The target is a phage head-tail adapter protein from Bacillota.

Target sequence: MFRNKVIEIWKKGEKKEGSFGQAVEGKPKLIKTIKVNVQPYFSEEALKDYGFTVDCEKVIFMDVEDINIDTHFIVYRGKKYEIKKIIEWNEYQEVLVHHV

Starting minibinder: SLEKEVLELEEIIKRALRKKSGIVGVDASIFQSKRATVLIFTVKRKKPDGKFRVRRFRIVFNKKTGKLYLPKKVRLDPKEKEIEKAILKAIKKF

Predicted starting complex, target first:
């Protein structure tokens, strides 16, 4: 199947102080919906390809986006995915993810 | 259409790799970025020990220059480099 898949890029809620001084996280915010290529991609493959250890189950081929492991997450087919690694190429990027 | 071209290329790569020992499957996929077309070939091979190995081979076309290149970040063993070269050779004839 050669149709593009669709993902959502979300920004995590900002931390704020609650009425009693406790840390409270705000609501996450949808930033973008984009067309991508998604493939199964596991830790063994990443180690062989790139020489690093990462807990991943999918690779997302996408346009370069201003995203960060610490501040963003992905939603794909209604499931939330944590960003584990971003591999930047000059013309595109590969984002390694694992479901939450 | 692009889908038809990718399927034709998949068949060409399957034929090019048919002679190589242990190749049991080839799947072609594509990603179009703003700056590049990325062809992704997922190749399954049976190793001599009977276990299967799946690897992805990326062929990148720069949309601005029209030139293709092989990304150097991906580590390949000698057999995989041989497969990558066969893929590249077949693509250049397409």
């Amino acid at each position: 199947m050669f149709r593009n898949k669709v993902i959502e890029i979300w920004k995590k809620g900002e931390k704020k102080e609650g009425s009693f001084g406790q840390a409270v996280e705000g609501k996450p915010k949808l930033i973008k919906t984009i067309k991508v290529n998604v493939q199964p991609y596991f830790s063994e493959e990443a180690l062989k390809d790139y020489g690093f250890t990462v807990d991943c189950e999918k690779v997302i081929f996408m346009d370069v986006e201003d995203i960060n492991i610490d501040t963003h997450f992905i939603v794909y087919r209604g499931k939330k995915y944590e960003i584990k690694k971003i591999i930047e190429w000059n013309e595109y990027q590969e984002v390694l993810v694992h479901h939450v | 259409s692009l889908e038809k071209e990718v399927l034709e290329l998949e068949e060409i790569i399957k034929r090019a790799l048919r002679k190589k020992s242990g190749i049991v499957g080839v799947d072609a996929s594509i990603f179009q970025s703003k700056r590049a077309t990325v062809l992704i070939f997922t190749v399954k091979r049976k190793k001599p020990d009977g276990k299967f190995r799946v690897r992805r081979f990326r062929i990148v076309f720069n949309k601005k220059t029209g030139k293709l290149y092989l990304p150097k970040k991906v580590r390949l063993d000698p057999k995989e480099k041989e497969i990558e070269k066969a893929i590249l050779k077949a693509i250049k004839k397409f």

Every structure and binding outcome here was computed, with no affinity measurements to back it up.

The first trial, V54Y, left predicted binding about the same. The binder's V54, on its third strand, only grazed target E45, and tyrosine did no more. The larger ring apparently had nothing to reach, and the starting design remained the current lead.

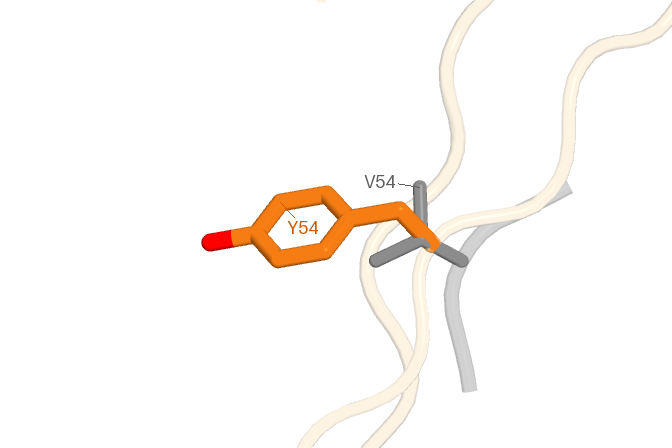
V54Y, with no target residue near enough to draw; close-ups show old side chains in gray, new ones in orange and target residues in blue. Here and below, any dashes link polar atoms that lie close in one sampled model; the description keeps to bonds found in a majority of the models.

A28V/R58Y was strongly disfavored by the calculation, which found no reliable bound structure. The binder's A28, on the first strand, had hardly touched target F2, while R58, on the third, formed a salt bridge with target E94. Losing that charge pair is a plausible cause, though the valine may have contributed.

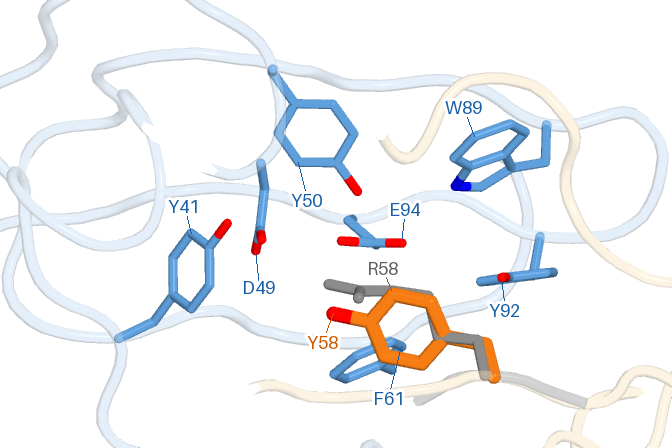
R58Y with target D49, Y50, F61, W89 and E94.

R35Y made no real difference to the prediction. Arginine in this binder loop lay against target E91 without forming a salt bridge, and tyrosine rested there too, so the charge seemed dispensable.

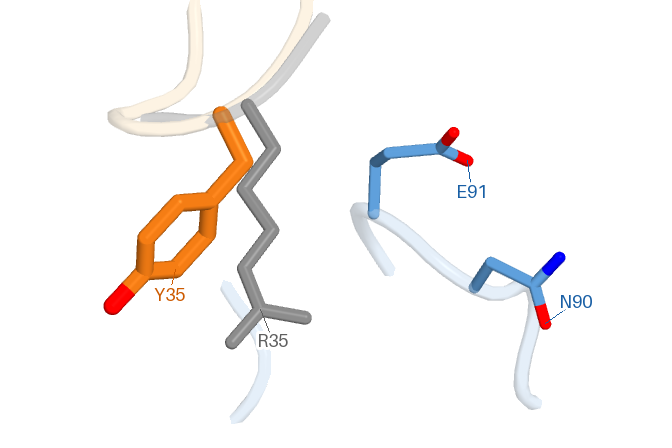
R35Y beside target N90 and E91.

V74L was predicted to diminish binding sharply, and the complex could no longer be placed with confidence. The binder's loop residue V74 had nestled against target D49, Y50 and W89. Leucine is also hydrophobic, but it is longer and branches farther from the backbone, so shape was the likely problem.

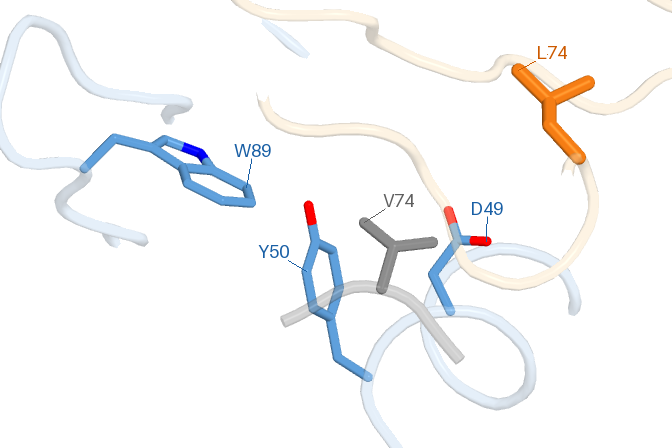
V74L, laid onto the earlier design's pose, with target D49, Y50 and W89.

A28P came out ahead in the prediction and became the current lead. Where alanine had brushed target F2, the proline's backbone hydrogen-bonded to target R3. The binder's E10 also gained a hydrogen bond to the backbone of target M1, and its Q32 settled against F2. Proline restricts the backbone, which may have held the first strand in a shape suited to the target's N-terminus.

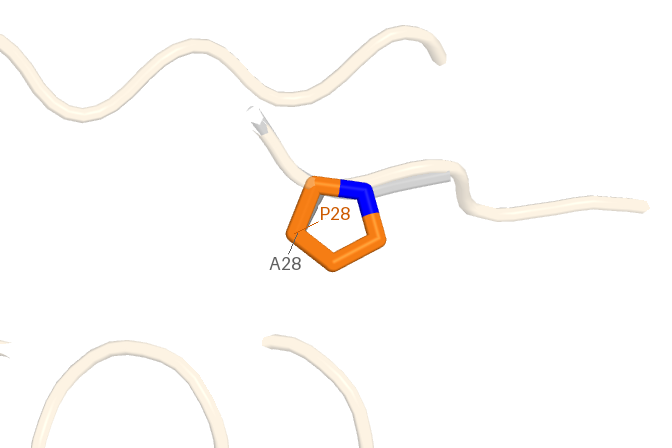
A28P, with no target residue close enough to be drawn.

With N62D/V74I, predicted binding held level. On the binder's third strand, aspartate gave up asparagine's hydrogen bond to target E91 and put a like charge beside it. Isoleucine kept valine's contacts with target D49 and Y50 and also reached W89. These effects may have cancelled. Unlike leucine, isoleucine shares valine's branching next to the backbone, which could explain why it was tolerated.

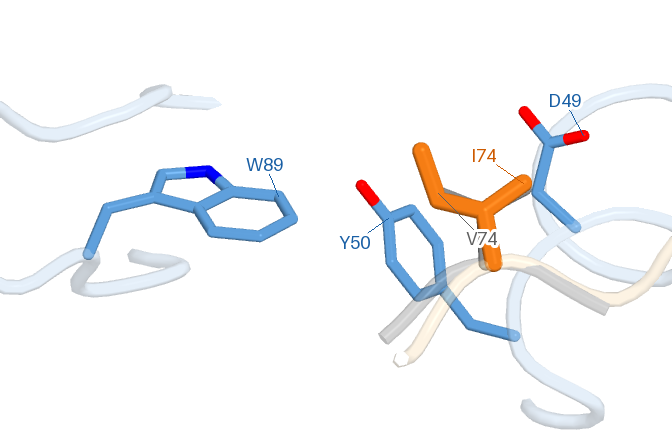
V74I against target D49, Y50 and W89.

F31P brought a large predicted loss, with no dependable binding arrangement. From the binder's first strand, F31 had spread across target V36, N37, F61, M62 and Y92. Proline could hardly cover that largely hydrophobic patch, and its missing backbone NH may also have disrupted the strand.

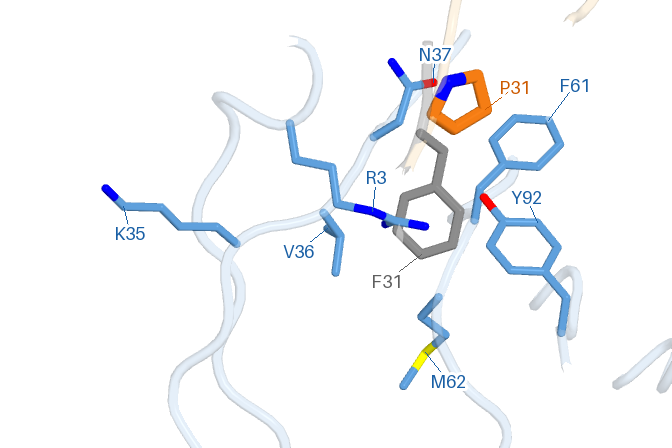
F31P among target V36, N37, F61, M62 and Y92.

The predicted effect of P28E/V60K was strongly negative, and the binder's position became uncertain. The pair removed the helpful proline, whose backbone had bonded to target R3, and put a long, charged side chain on the third strand where valine had only skimmed target E91 and Y92. Either could have been responsible.

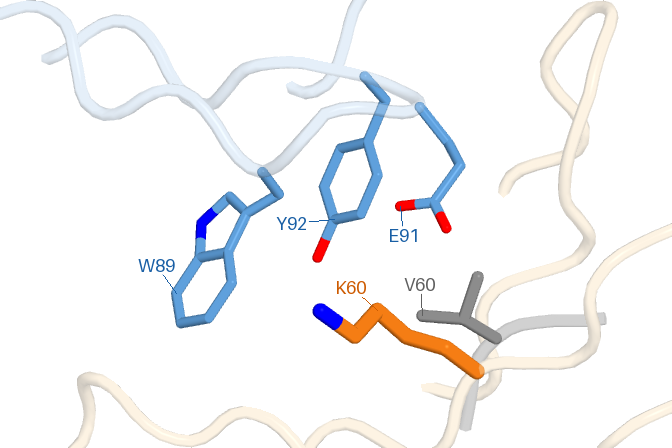
V60K near target W89, E91 and Y92.

R56H/R58F came out far behind in the prediction. The binder's R56 had formed a salt bridge with target E45 and a hydrogen bond to the backbone of P40, whereas histidine merely leaned on target Q39 and Y41. Phenylalanine at 58 touched target F61 and E94 but could not keep the E94 salt bridge. Ring contacts seemed a poor substitute for charge pairing on this acidic surface, even though the binder's R53 picked up a salt bridge to target D49.

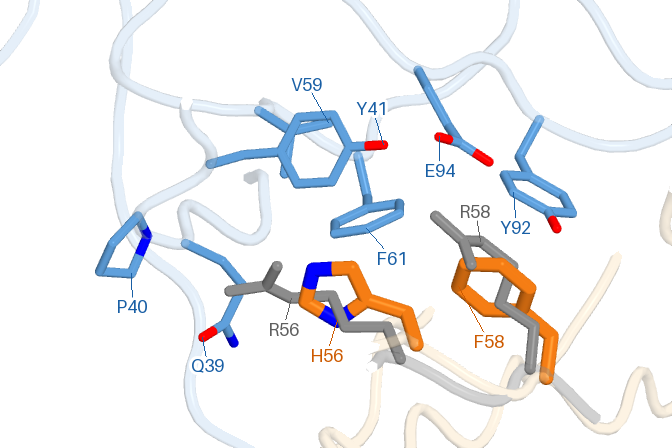
R56H/R58F with target Q39, P40, Y41, F61 and E94.

I30M/R58Q was predicted to diminish binding. On the binder's first strand, methionine kept the backbone hydrogen bond to target N37 but lost isoleucine's contacts with M1 and F2. Glutamine reduced the salt bridge with target E94 to a hydrogen bond and touched F61 instead of W89. Removing R58 had again coincided with a loss, though never as a lone replacement.

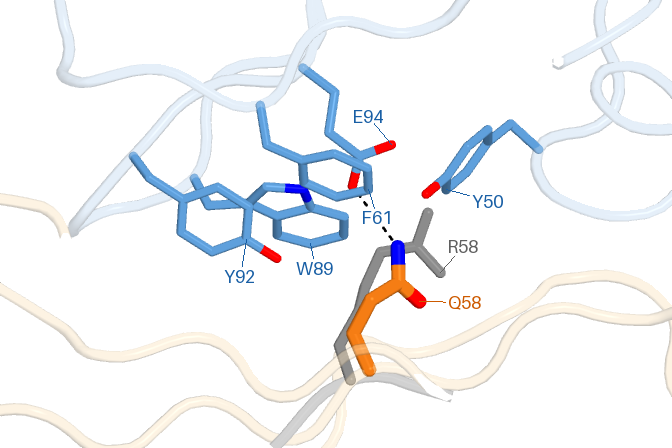
R58Q with target Y50, F61, W89 and E94.

S33A/K73L was favored by the calculation and became the current lead. In one binder loop, alanine stayed as marginal to target D63, E91 and Y92 as serine had been. In another, lysine's hydrogen bond to the backbone of target E88 and its contact with W89 gave way to leucine lying against D49. Meanwhile the binder's R58 gained a salt bridge to D49, and the backbone of its R56 bonded to target E45. Other contacts were lost, so the benefit may reflect a resettling of the interface that cannot be assigned to either replacement.

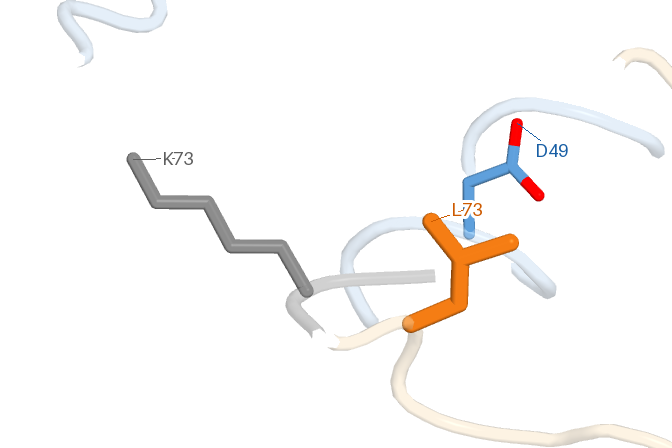
K73L beside target D49, with the old binder laid onto the new pose.

K34R/P71R was predicted to boost binding, and it took over as the current lead. The binder's K34 had rested on target D63 and hydrogen-bonded to it through the backbone. Arginine kept both interactions, adding salt bridges to target D63 and E65 and a hydrogen bond to the backbone of V64. Its broad guanidinium group can engage several oxygens at once, which suits this acidic loop. At binder loop position 71, arginine lay on target W89 as proline had. The contacts point toward K34R, but it was not tested alone.

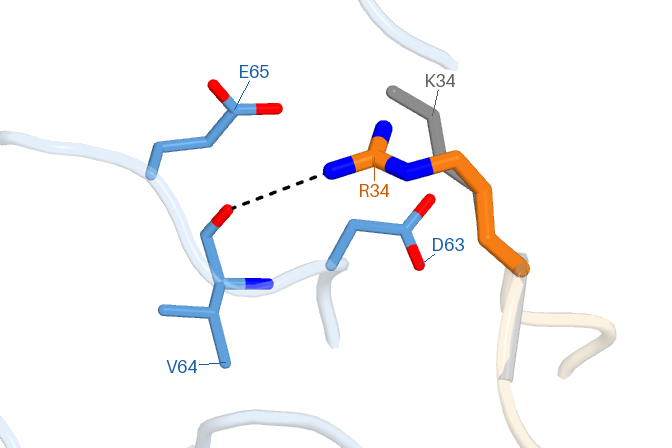
K34R with target D63, V64 and E65.

I30M/F31Y scarcely moved the prediction. Methionine again lost the contacts with target M1 and F2 while holding the backbone bond to N37. Tyrosine preserved phenylalanine's footprint on target V36, N37, F61 and M62 and added a hydrogen bond to the backbone of D63. The patch apparently accepted either ring, and methionine's tolerance here cast more suspicion on R58Q in the earlier pair.

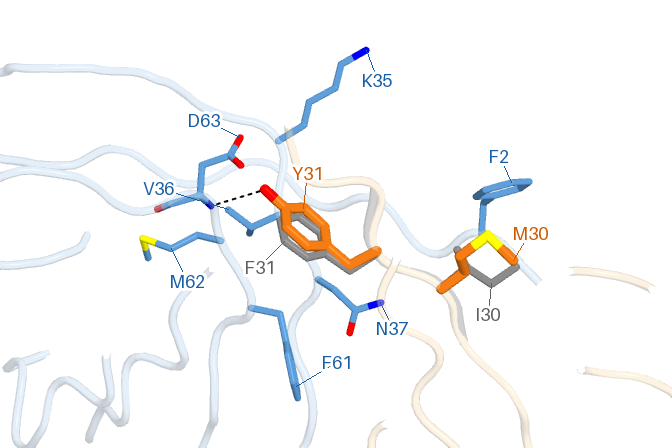
I30M/F31Y with target F2, V36, N37, F61, M62 and D63.

For I30S/L73K, the predicted effect was neutral. Serine let go of target M1 but retained the F2 contact and the backbone bond to N37. The restored lysine lay against target D49, as leucine had, and added a salt bridge. That may have offset a loss at binder position 30, or neither side chain may have mattered much.

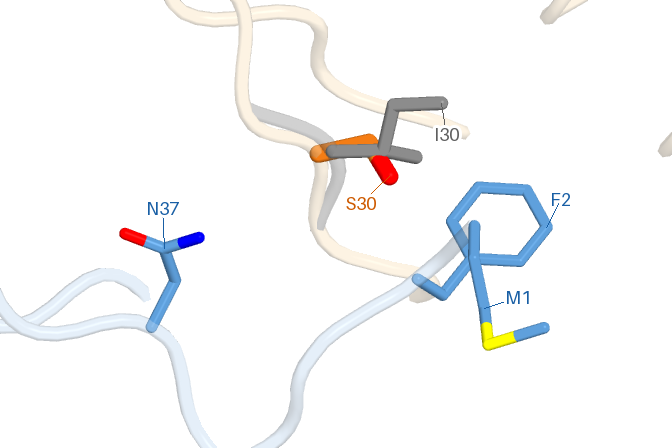
I30S near target M1, F2 and N37.

E3M came out even in the prediction. Glutamate and methionine on the binder's first helix both leaned on target F2, and the more hydrophobic side chain offered no evident advantage.

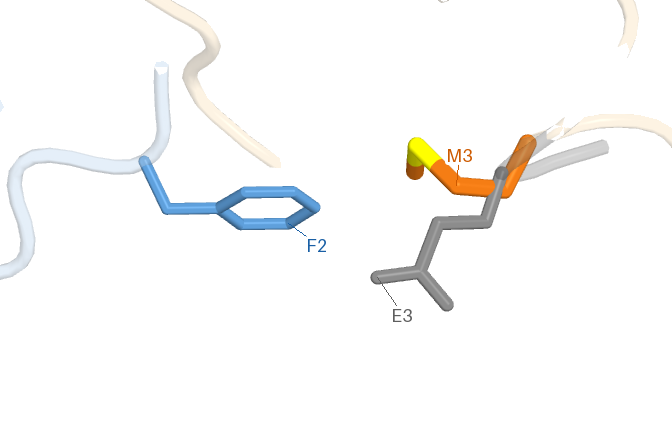
E3M against target F2.

I40L/Y69R produced a predicted loss. On the binder's second strand, isoleucine had touched target N37 and F61, while leucine reached only F61, and the binder's V38 lost its own hold on F61. On the fourth strand, arginine replaced tyrosine's hydrogen bond to target E91 with a salt bridge. Looser packing around F61 may have outweighed the new charge pair, although the two effects were not separated.

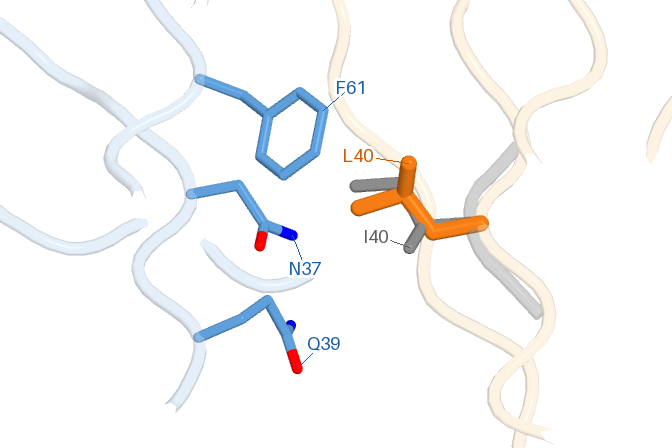
I40L with target N37, Q39 and F61.

The calculation disfavored S29A/L73W. Alanine removed the hydroxyl through which the binder's first strand hydrogen-bonded to target N37. Tryptophan made more contact than leucine, hydrogen-bonding to target D49 and touching Y50, but the binder's R58 lost its hydrogen bond to Y50. The missing hydroxyl, the bulky ring or both could have been the cause.

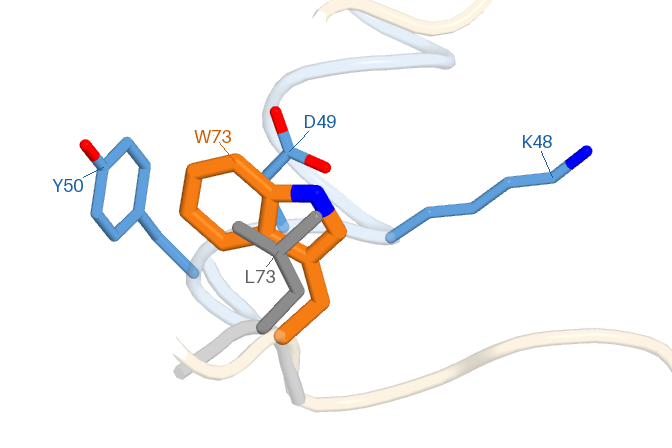
L73W with target K48, D49 and Y50.

I30V/T42S left predicted binding essentially unchanged. Valine lost touch with target M1 but kept the F2 contact and, like every residue tried at binder position 30, the backbone bond to N37. On the second strand, threonine and serine both sat at the fringe of target Q39. The current lead stayed in place.

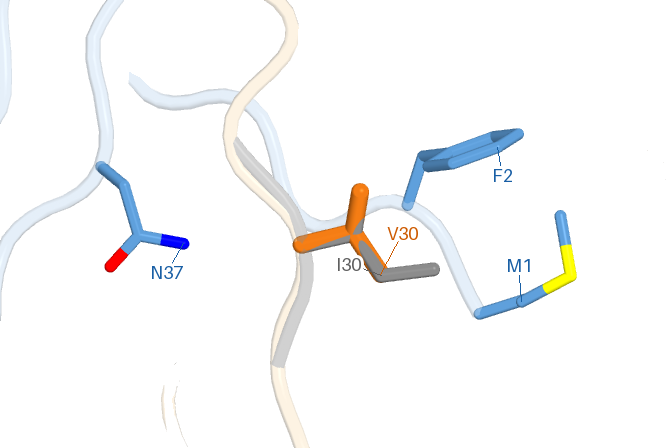
I30V near target M1, F2 and N37.

The best design overall carried A28P, S33A/K73L and K34R/P71R. It came out far ahead of the starting binder in the prediction, with a confidently modelled interface.

Final sequence: SLEKEVLELEEIIKRALRKKSGIVGVDPSIFQARRATVLIFTVKRKKPDGKFRVRRFRIVFNKKTGKLYLRKLVRLDPKEKEIEKAILKAIKKF

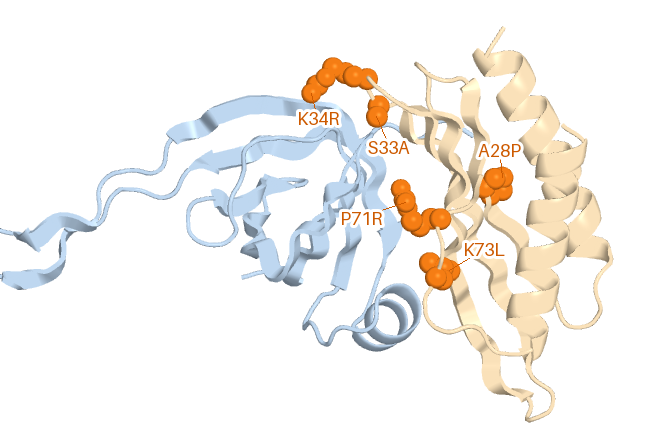
The final complex, with the target in pale blue, the binder in pale orange and side chains that differ from the start as orange spheres.

For this target, the predictions favor a hydrophobic center with well-placed positive charges around it. The center needs an aromatic ring at binder position 31, covering target V36, N37, F61 and M62, with I40 alongside on F61. Proline is favored at binder position 28, near the target's N-terminus, and S29 is worth keeping for its hydrogen bond to target N37. Binder position 74 suits valine or isoleucine against target D49 and Y50.

The preferred charges are arginines: binder position 34 facing target D63 and E65, 56 facing E45, and 58 between D49 and E94. That evidence comes from paired replacements, so the individual contributions remain inferred. Binder positions 3, 30, 35, 42 and 54 appear more forgiving, and 73 accommodates leucine or lysine.

The predictions argue most clearly against proline at binder position 31 and leucine at 74, and less directly against losing R56 or R58. They also give no reason to add bulk or charge merely to make another contact, since tryptophan at 73 and arginine at 69 each formed a new interaction in a design predicted to bind less well.